We start with a 65-residue minibinder that lays its first and third helices against its target, a response regulatory domain-containing protein from Reichenbachiella.

Here is the target: MPNQKKVYVIDDDPILQKIMKKMLFNYNPEIEVALFLHGEEAIRQLKADTVLPDLIFLDINMPIMDAWDFIEAYELLNIPKVVIYILSSSIDYRDIDRAKGIDLIKDYLVKPLRKERLIEICELELK

And here is the starting design: MKKDKKDEKDEKERKVRYYIAIYMDYLEQLGVPDSTIEKIVEKFKDPYKGGDAPEELKEILAKLA

A model of the two together, with the target as the first chain:
Amino acid sequence: MPNQKKVYVIDDDPILQKIMKKMLFNYNPEIEVALFLHGEEAIRQLKADTVLPDLIFLDINMPIMDAWDFIEAYELLNIPKVVIYILSSSIDYRDIDRAKGIDLIKDYLVKPLRKERLIEICELELK
Amino acid sequence: MKKDKKDEKDEKERKVRYYIAIYMDYLEQLGVPDSTIEKIVEKFKDPYKGGDAPEELKEILAKLA
Repeated sequence: MPNQKKVYVIDDDPILQKIMKKMLFNYNPEIEVALFLHGEEAIRQLKADTVLPDLIFLDINMPIMDAWDFIEAYELLNIPKVVIYILSSSIDYRDIDRAKGIDLIKDYLVKPLRKERLIEICELELK
Repeated sequence: MKKDKKDEKDEKERKVRYYIAIYMDYLEQLGVPDSTIEKIVEKFKDPYKGGDAPEELKEILAKLA
């Protein structure tokens, strides 16, 4: 299907992953949602795939590979830029300010993500 | 710089309340009744402990899938 949209959700909390998948399904059940508990798994998928996601939701506080490690690894792949939104429970201004300095990151979203904001993002990035 | 036990307990309780609020908000947005959310809050006073979701939350999530 030429218009299939793909979203990555990268978050080490499996409960929050399922919540995000359900919210995305409620927005548009045709969206393909890929869930990754670790940034390293998402990096491996990006390396293997010829079809990149249209949108990535990226948590900061993950074991093994945090969001900043993921961004660094992503840049080393030297692949086309994908829209990344941080979606994190962290309200630390150091994290917020750091994200503002990274061109790859479109915006910093603090959990919980409101449905209205999700719709806004999906309308912008998946149309 | 070493914090006393009261300060550590206060920080842990703040984190637990924060995560409970995040889960409650998401569940409310998904249409889970307030009475069910209240039961979850009572059982999940320390949802960060152990890392596992309590059984009632898992059941709610299974119905969402």

Every structure and binding outcome here is a prediction, with no measurement behind it.

Along the binder's first helix, Tyr18 and Tyr19 hydrogen-bond to target Ser89, and Ile22 rests on target Lys111 and Pro112. Binder Tyr23 hydrogen-bonds to target Asp13, while binder Asp25 forms a salt bridge with target Arg114. Binder Tyr26 sits in a hydrophobic patch, with Gln29 and Leu30 a turn further along. From the third helix, Leu57 and Leu61 cover target Ile15.

Each trial edits the best design so far, which we'll call the parent sequence. Edits always name binder residues.

## Trial 1

The binder bearing A53F/L57W/L64Y is predicted to stick less well than the parent sequence. Beforehand, binder Leu57 touches target Ile15, the Leu64 backbone hydrogen-bonds to target Lys22, and Ala53 has no steady partner. Afterward, the binder cannot be placed reliably. Three aromatics may crowd the third helix, and we keep none.

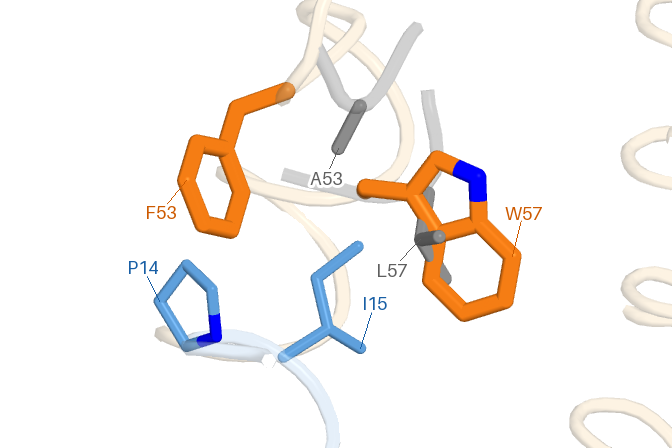
L57W and A53F near target Pro14 and Ile15, with old side chains gray, new ones orange and target residues blue. Throughout, dashed lines are the polar contacts of just the one model drawn; a bond that most other predictions lack is treated as absent in the text.

## Trial 2

Next comes D7E/L57V/L64I, which leaves predicted affinity about as it is. The smaller Val57 still reaches target Ile15, Ile64 keeps the backbone bond to target Lys22, and position 7 stays unengaged. Binder Lys58 picks up target Ile15, while binder Leu61 loses target Lys18. The parent sequence stays.

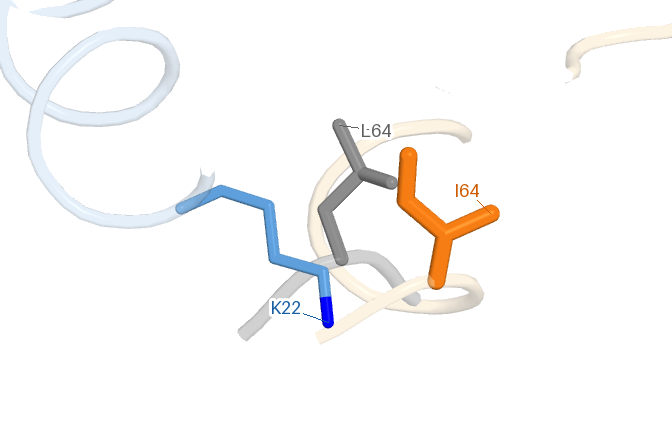
L64I beside target Lys22.

## Trial 3

For L61V/L64I, binding is expected to rise. On the third helix, Val61 keeps target Ile15 and Lys18 but gives up Ile19, and the backbone bond from position 64 persists. A lost contact hardly explains a gain, so the reason remains open. Both edits carry forward.

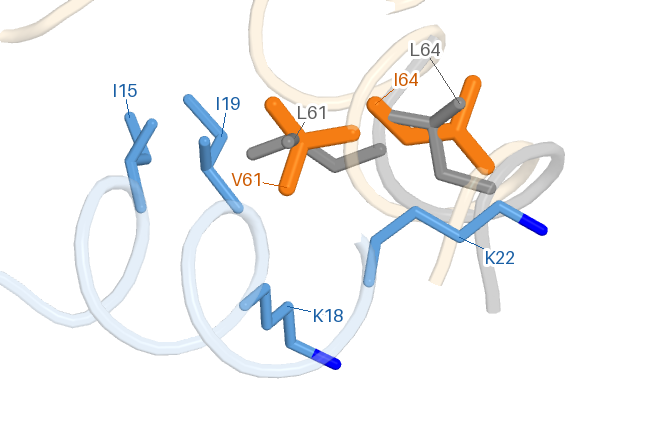
L61V and L64I with target Ile15, Lys18, Ile19 and Lys22.

## Trial 4

With I22L/A53Q/I64A, computed association is strongly disfavored relative to the parent sequence, which we retain. Binder Ile22 had rested on target Lys111 and Pro112, Ala53 had grazed target Ile15, and Ile64 had bonded through its backbone. Now no dependable arrangement emerges. Leucine's different branching may fit poorly, though any of the edits could be responsible.

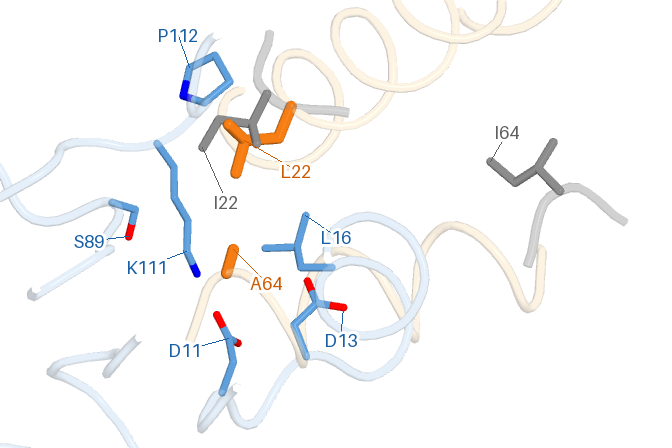
I22L and I64A overlaid on the earlier pose, with target residues including Lys111 and Pro112.

## Trial 5

L30F/K58Q/A65L gives a binder predicted to be tighter than the parent sequence. Phe30 keeps leucine's contacts with target Ile19 and Lys22 and adds Met23. Gln58 settles against target Ile15, which lysine only brushed. At the binder's tail, Leu65 adds target Ile19 to alanine's contact with Lys18. Fuller coverage of this largely hydrophobic surface plausibly helps, and all three carry forward.

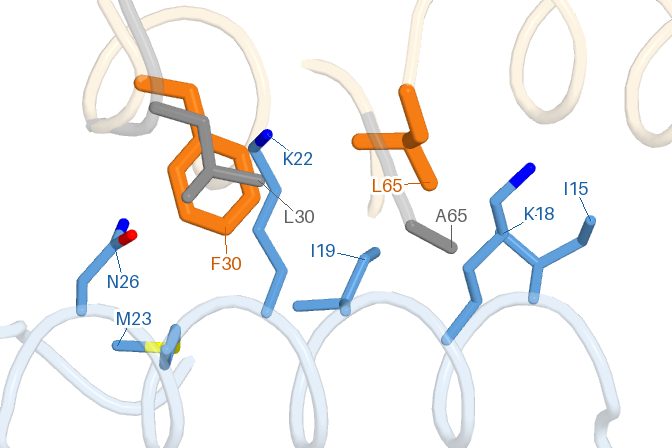
L30F and A65L with target residues including Lys18, Ile19, Lys22 and Met23.

## Trial 6

When you put Y23M/Y26R/Q29E into the binder, predicted affinity falls sharply. No trustworthy complex remains, so we reason from the old contacts. Methionine lacks the hydroxyl that Tyr23 offered target Asp13. Arg26 brings charge to target Leu16, Ile19, Met23, Pro112 and Leu113, all nonpolar. Glu29 loses the amide with which glutamine bonded to the target backbone. We discard the set.

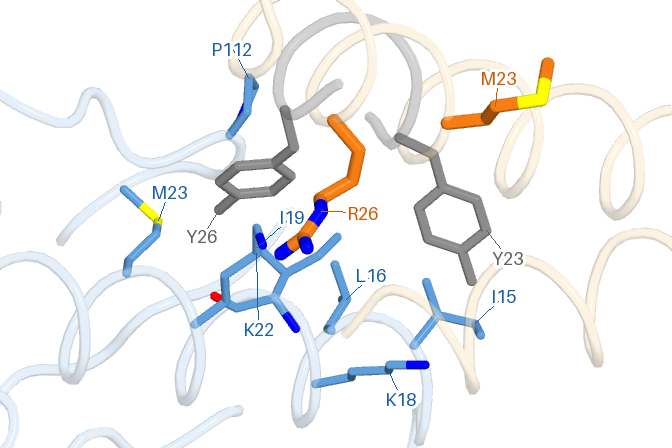
Y26R and Y23M overlaid on the earlier pose, near target Ile15, Leu16, Ile19 and Pro112.

## Trial 7

Now consider K3L/A62D, which weakens predicted affinity. Position 3 has no steady target contact either way. Asp62 trades alanine's backbone hydrogen bond to target Lys18 for a salt bridge, and also touches target Ile15. That bridge may not repay the cost of stripping water from a charge beside a hydrophobic residue. Neither edit stays.

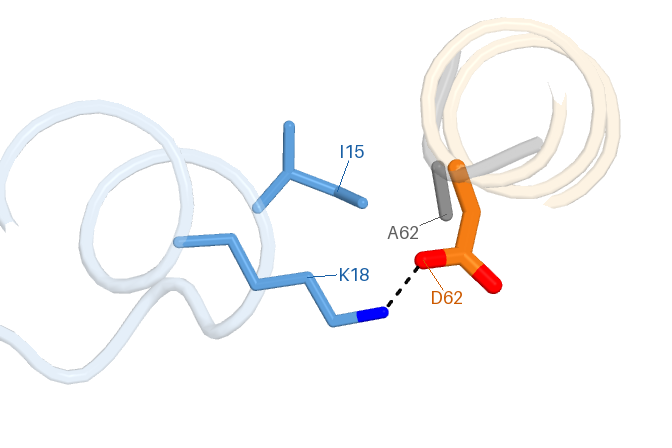
A62D with target Ile15 and Lys18.

## Trial 8

For Y26A/L65K, binding is expected to drop steeply. Alanine removes the ring that filled the hydrophobic patch, along with its hydrogen bond to the backbone of target Leu113. Lys65 puts positive charge where leucine lay against target Lys18 and Ile19. Either could hurt, but the new geometry is uncertain. The parent sequence stands.

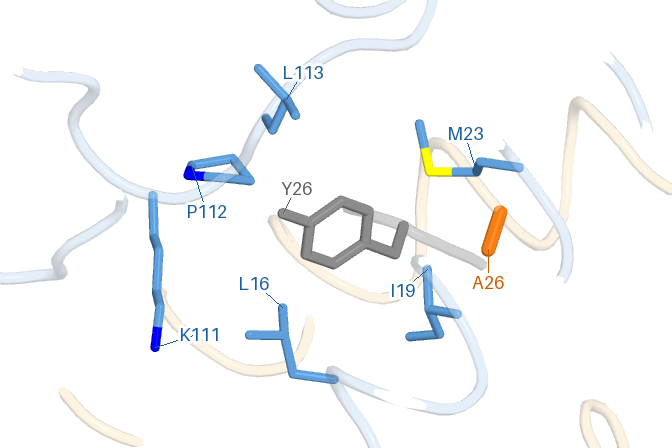
Y26A amid target Leu16, Ile19, Met23, Lys111, Pro112 and Leu113.

## Trial 9

For the binder carrying I22V/D25A/L65F, modelled association is much less favorable, and we drop the edits. Valine shortens the side chain facing target Lys111 and Pro112, alanine cannot pair with target Arg114, and phenylalanine adds bulk by target Lys18 and Ile19. The binder finds no clear seat, and we cannot divide the blame.

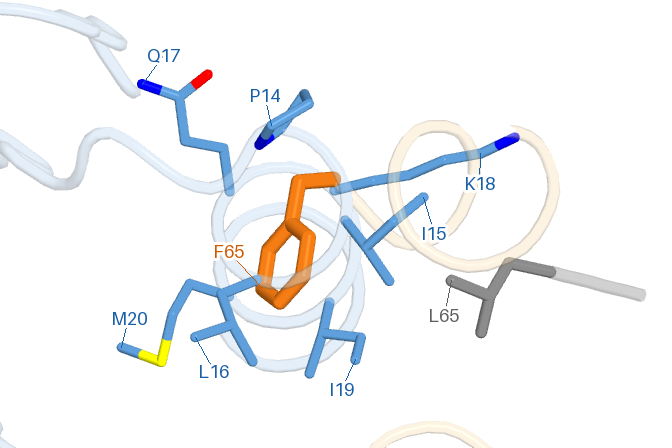
L65F overlaid on the earlier pose, beside target residues Pro14 through Met20.

## Trial 10

I22W/E28Y/Q58Y is predicted to stick far worse than the parent sequence, which stays. Binder Glu28 had no steady partner, whereas Ile22 met target Lys111 and Pro112, and Gln58 met target Ile15. The new contacts are unresolved. Since variants with leucine, valine and tryptophan all fare badly, position 22 may need isoleucine's shape, though it never changes alone.

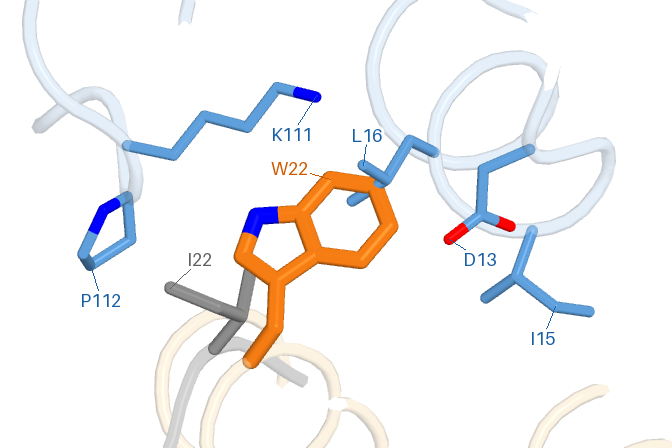
I22W overlaid on the earlier pose, near target Leu16, Lys111 and Pro112.

## Trial 11

With D25G/Q58M, the prediction is a much looser binder. Gly25 loses the salt bridge to target Arg114 and only skims Pro112, while Met58 keeps target Ile15 and adds Pro14. The missing charge pair, perhaps compounded by glycine's tendency to loosen helices, may outweigh that addition. We keep neither edit.

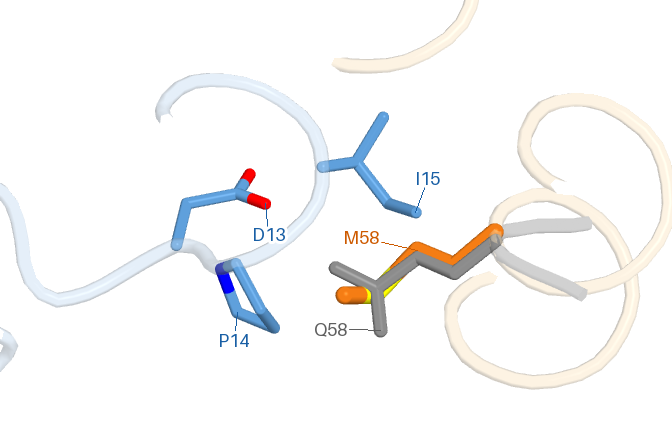
Q58M with target Asp13, Pro14 and Ile15.

## Trial 12

Put in Y19R/F30K/Q58F, and computed affinity plunges. In the parent sequence, which we keep, Tyr19 now only grazes target Asp13, Phe30 covers target Ile19, Lys22 and Met23, and Gln58 touches target Ile15. The variant has no reliable placement. One suspect is Lys30, which replaces a hydrophobic ring with positive charge beside a target lysine.

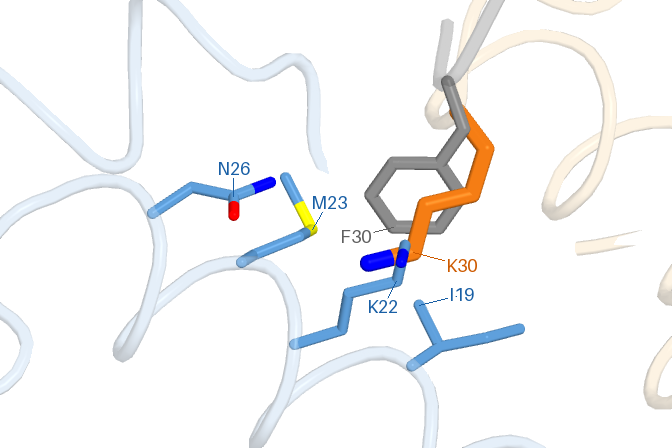
F30K overlaid on the earlier pose, with target Ile19, Lys22, Met23 and Asn26.

## Trial 13

The binder bearing E42D/Y48P/E55R is predicted to stick better than the parent sequence. These positions lie in the second helix, a loop and the third helix, and none holds a target contact before or after. Proline might stiffen the loop, but the contacts offer no explanation. All three carry forward.

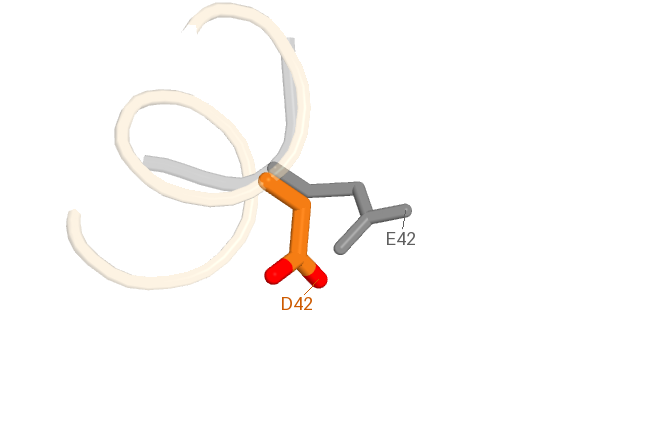
E42D, with no target residue near enough to draw.

## Trial 14

Turning to D25G/K39H/P54I, predicted affinity weakens. Positions 39 and 54 remain off the interface, while Gly25 again gives up target Arg114 and most of its contact with Pro112. Target Ser89 now lies against binder Ile22 instead of Tyr18. The repeated loss suggests that Asp25 matters, and the parent sequence stays.

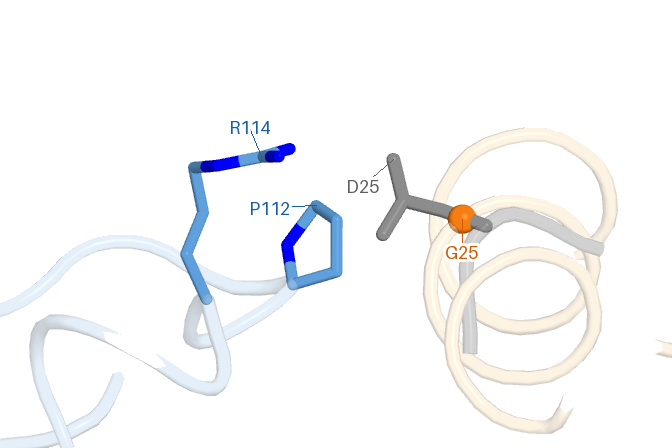
D25G with target Pro112 and Arg114.

## Trial 15

For Q29M/V61H, binding is expected to fall a long way. Methionine cannot reproduce glutamine's hydrogen bonds to the backbone of target Leu113 and Lys115. Histidine brings a larger, polar ring where valine met target Ile15. Both are plausible causes, though the new complex is too uncertain to inspect. We leave both behind.

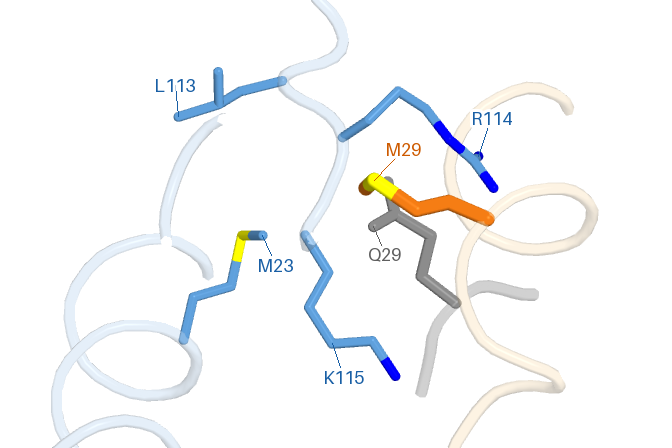
Q29M overlaid on the earlier pose, with target Met23, Leu113, Arg114 and Lys115.

## Trial 16

With I20L/K49N, computed association is on par with the parent sequence. Neither position 20 in the first helix nor position 49 in a loop engages the target steadily, before or after, which fits the result. These edits are not carried forward.

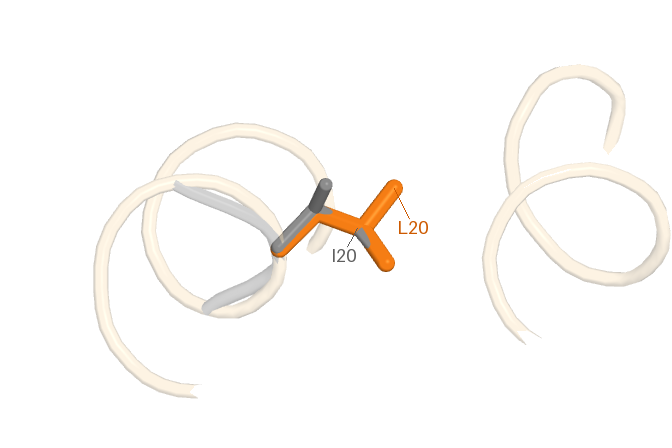
I20L, with no target residue within drawing distance.

## Trial 17

Q29F/F30M/A62E yields a binder predicted to be far looser. Phe29 loses glutamine's bonds to the target backbone and merely brushes target Lys115. Met30 keeps target Lys22 but releases Ile19 and Met23, and binder Tyr23 loses target Leu16. Glu62 turns alanine's glancing contacts into packing against target Ile15 and a salt bridge with Lys18, apparently too little compensation. We keep the parent sequence.

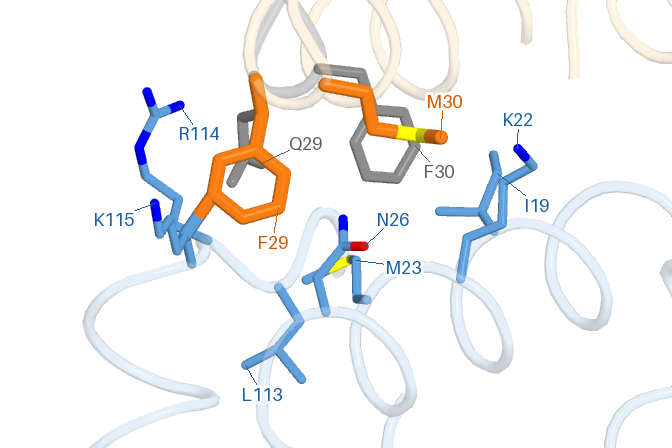
Q29F and F30M with target residues including Ile19, Lys22, Met23 and Lys115.

## Trial 18

When you introduce Y18H/Y23E/D25F, predicted affinity drops heavily. Histidine shrinks the ring that met target Ser89. Glu23 puts negative charge where tyrosine bonded to target Asp13, inviting repulsion, and Phe25 cannot form the salt bridge to target Arg114. No credible placement emerges, and we set these edits aside.

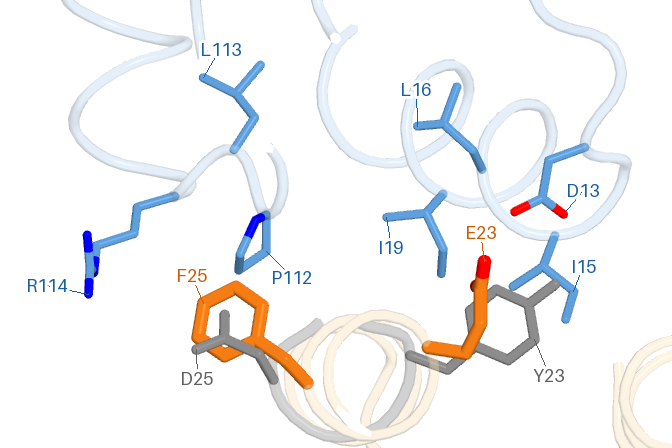
Y23E and D25F overlaid on the earlier pose, near target Asp13, Leu16, Pro112 and Arg114.

## What the target asks for

The best design comes from trial 13. It carries L30F/E42D/Y48P/E55R/K58Q/L61V/L64I/A65L and is predicted to bind far better than the start, with a confidently modelled interface.

Here is its sequence: MKKDKKDEKDEKERKVRYYIAIYMDYLEQFGVPDSTIEKIVDKFKDPPKGGDAPRELQEIVAKIL

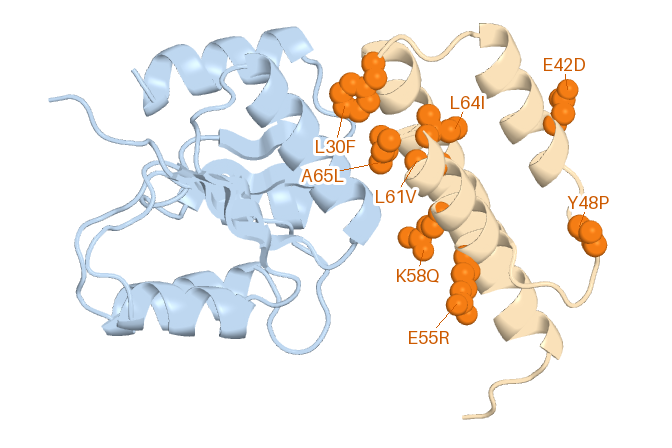
The final complex, with the target pale blue, the binder pale orange and side chains changed from the start as orange spheres.

The predictions favor a first helix that lays aromatic rings over the target's hydrophobic surface. Binder Tyr23 covers target Ile15 and Leu16 while bonding to Asp13, binder Tyr26 fills the central patch, and binder Phe30 reaches target Ile19 and Met23. Around them, the favored residues are Tyr18 against target Ser89, Ile22 against target Pro112, acidic Asp25 opposite target Arg114, and Gln29, whose amide bonds to the target backbone.

On the third helix and tail, they favor moderate bulk: Gln58 and Val61 against target Ile15, with the glutamine also bonding to target Asp13, and Leu65 against target Ile19.

They disfavor variants that put charge in place of the central rings, reshape Ile22, remove the polar groups at 25 or 29, crowd the third helix with aromatics, or place an acid at 62, even when it gains a salt bridge. Because the edits come in groups, each of these single-position preferences remains an inference.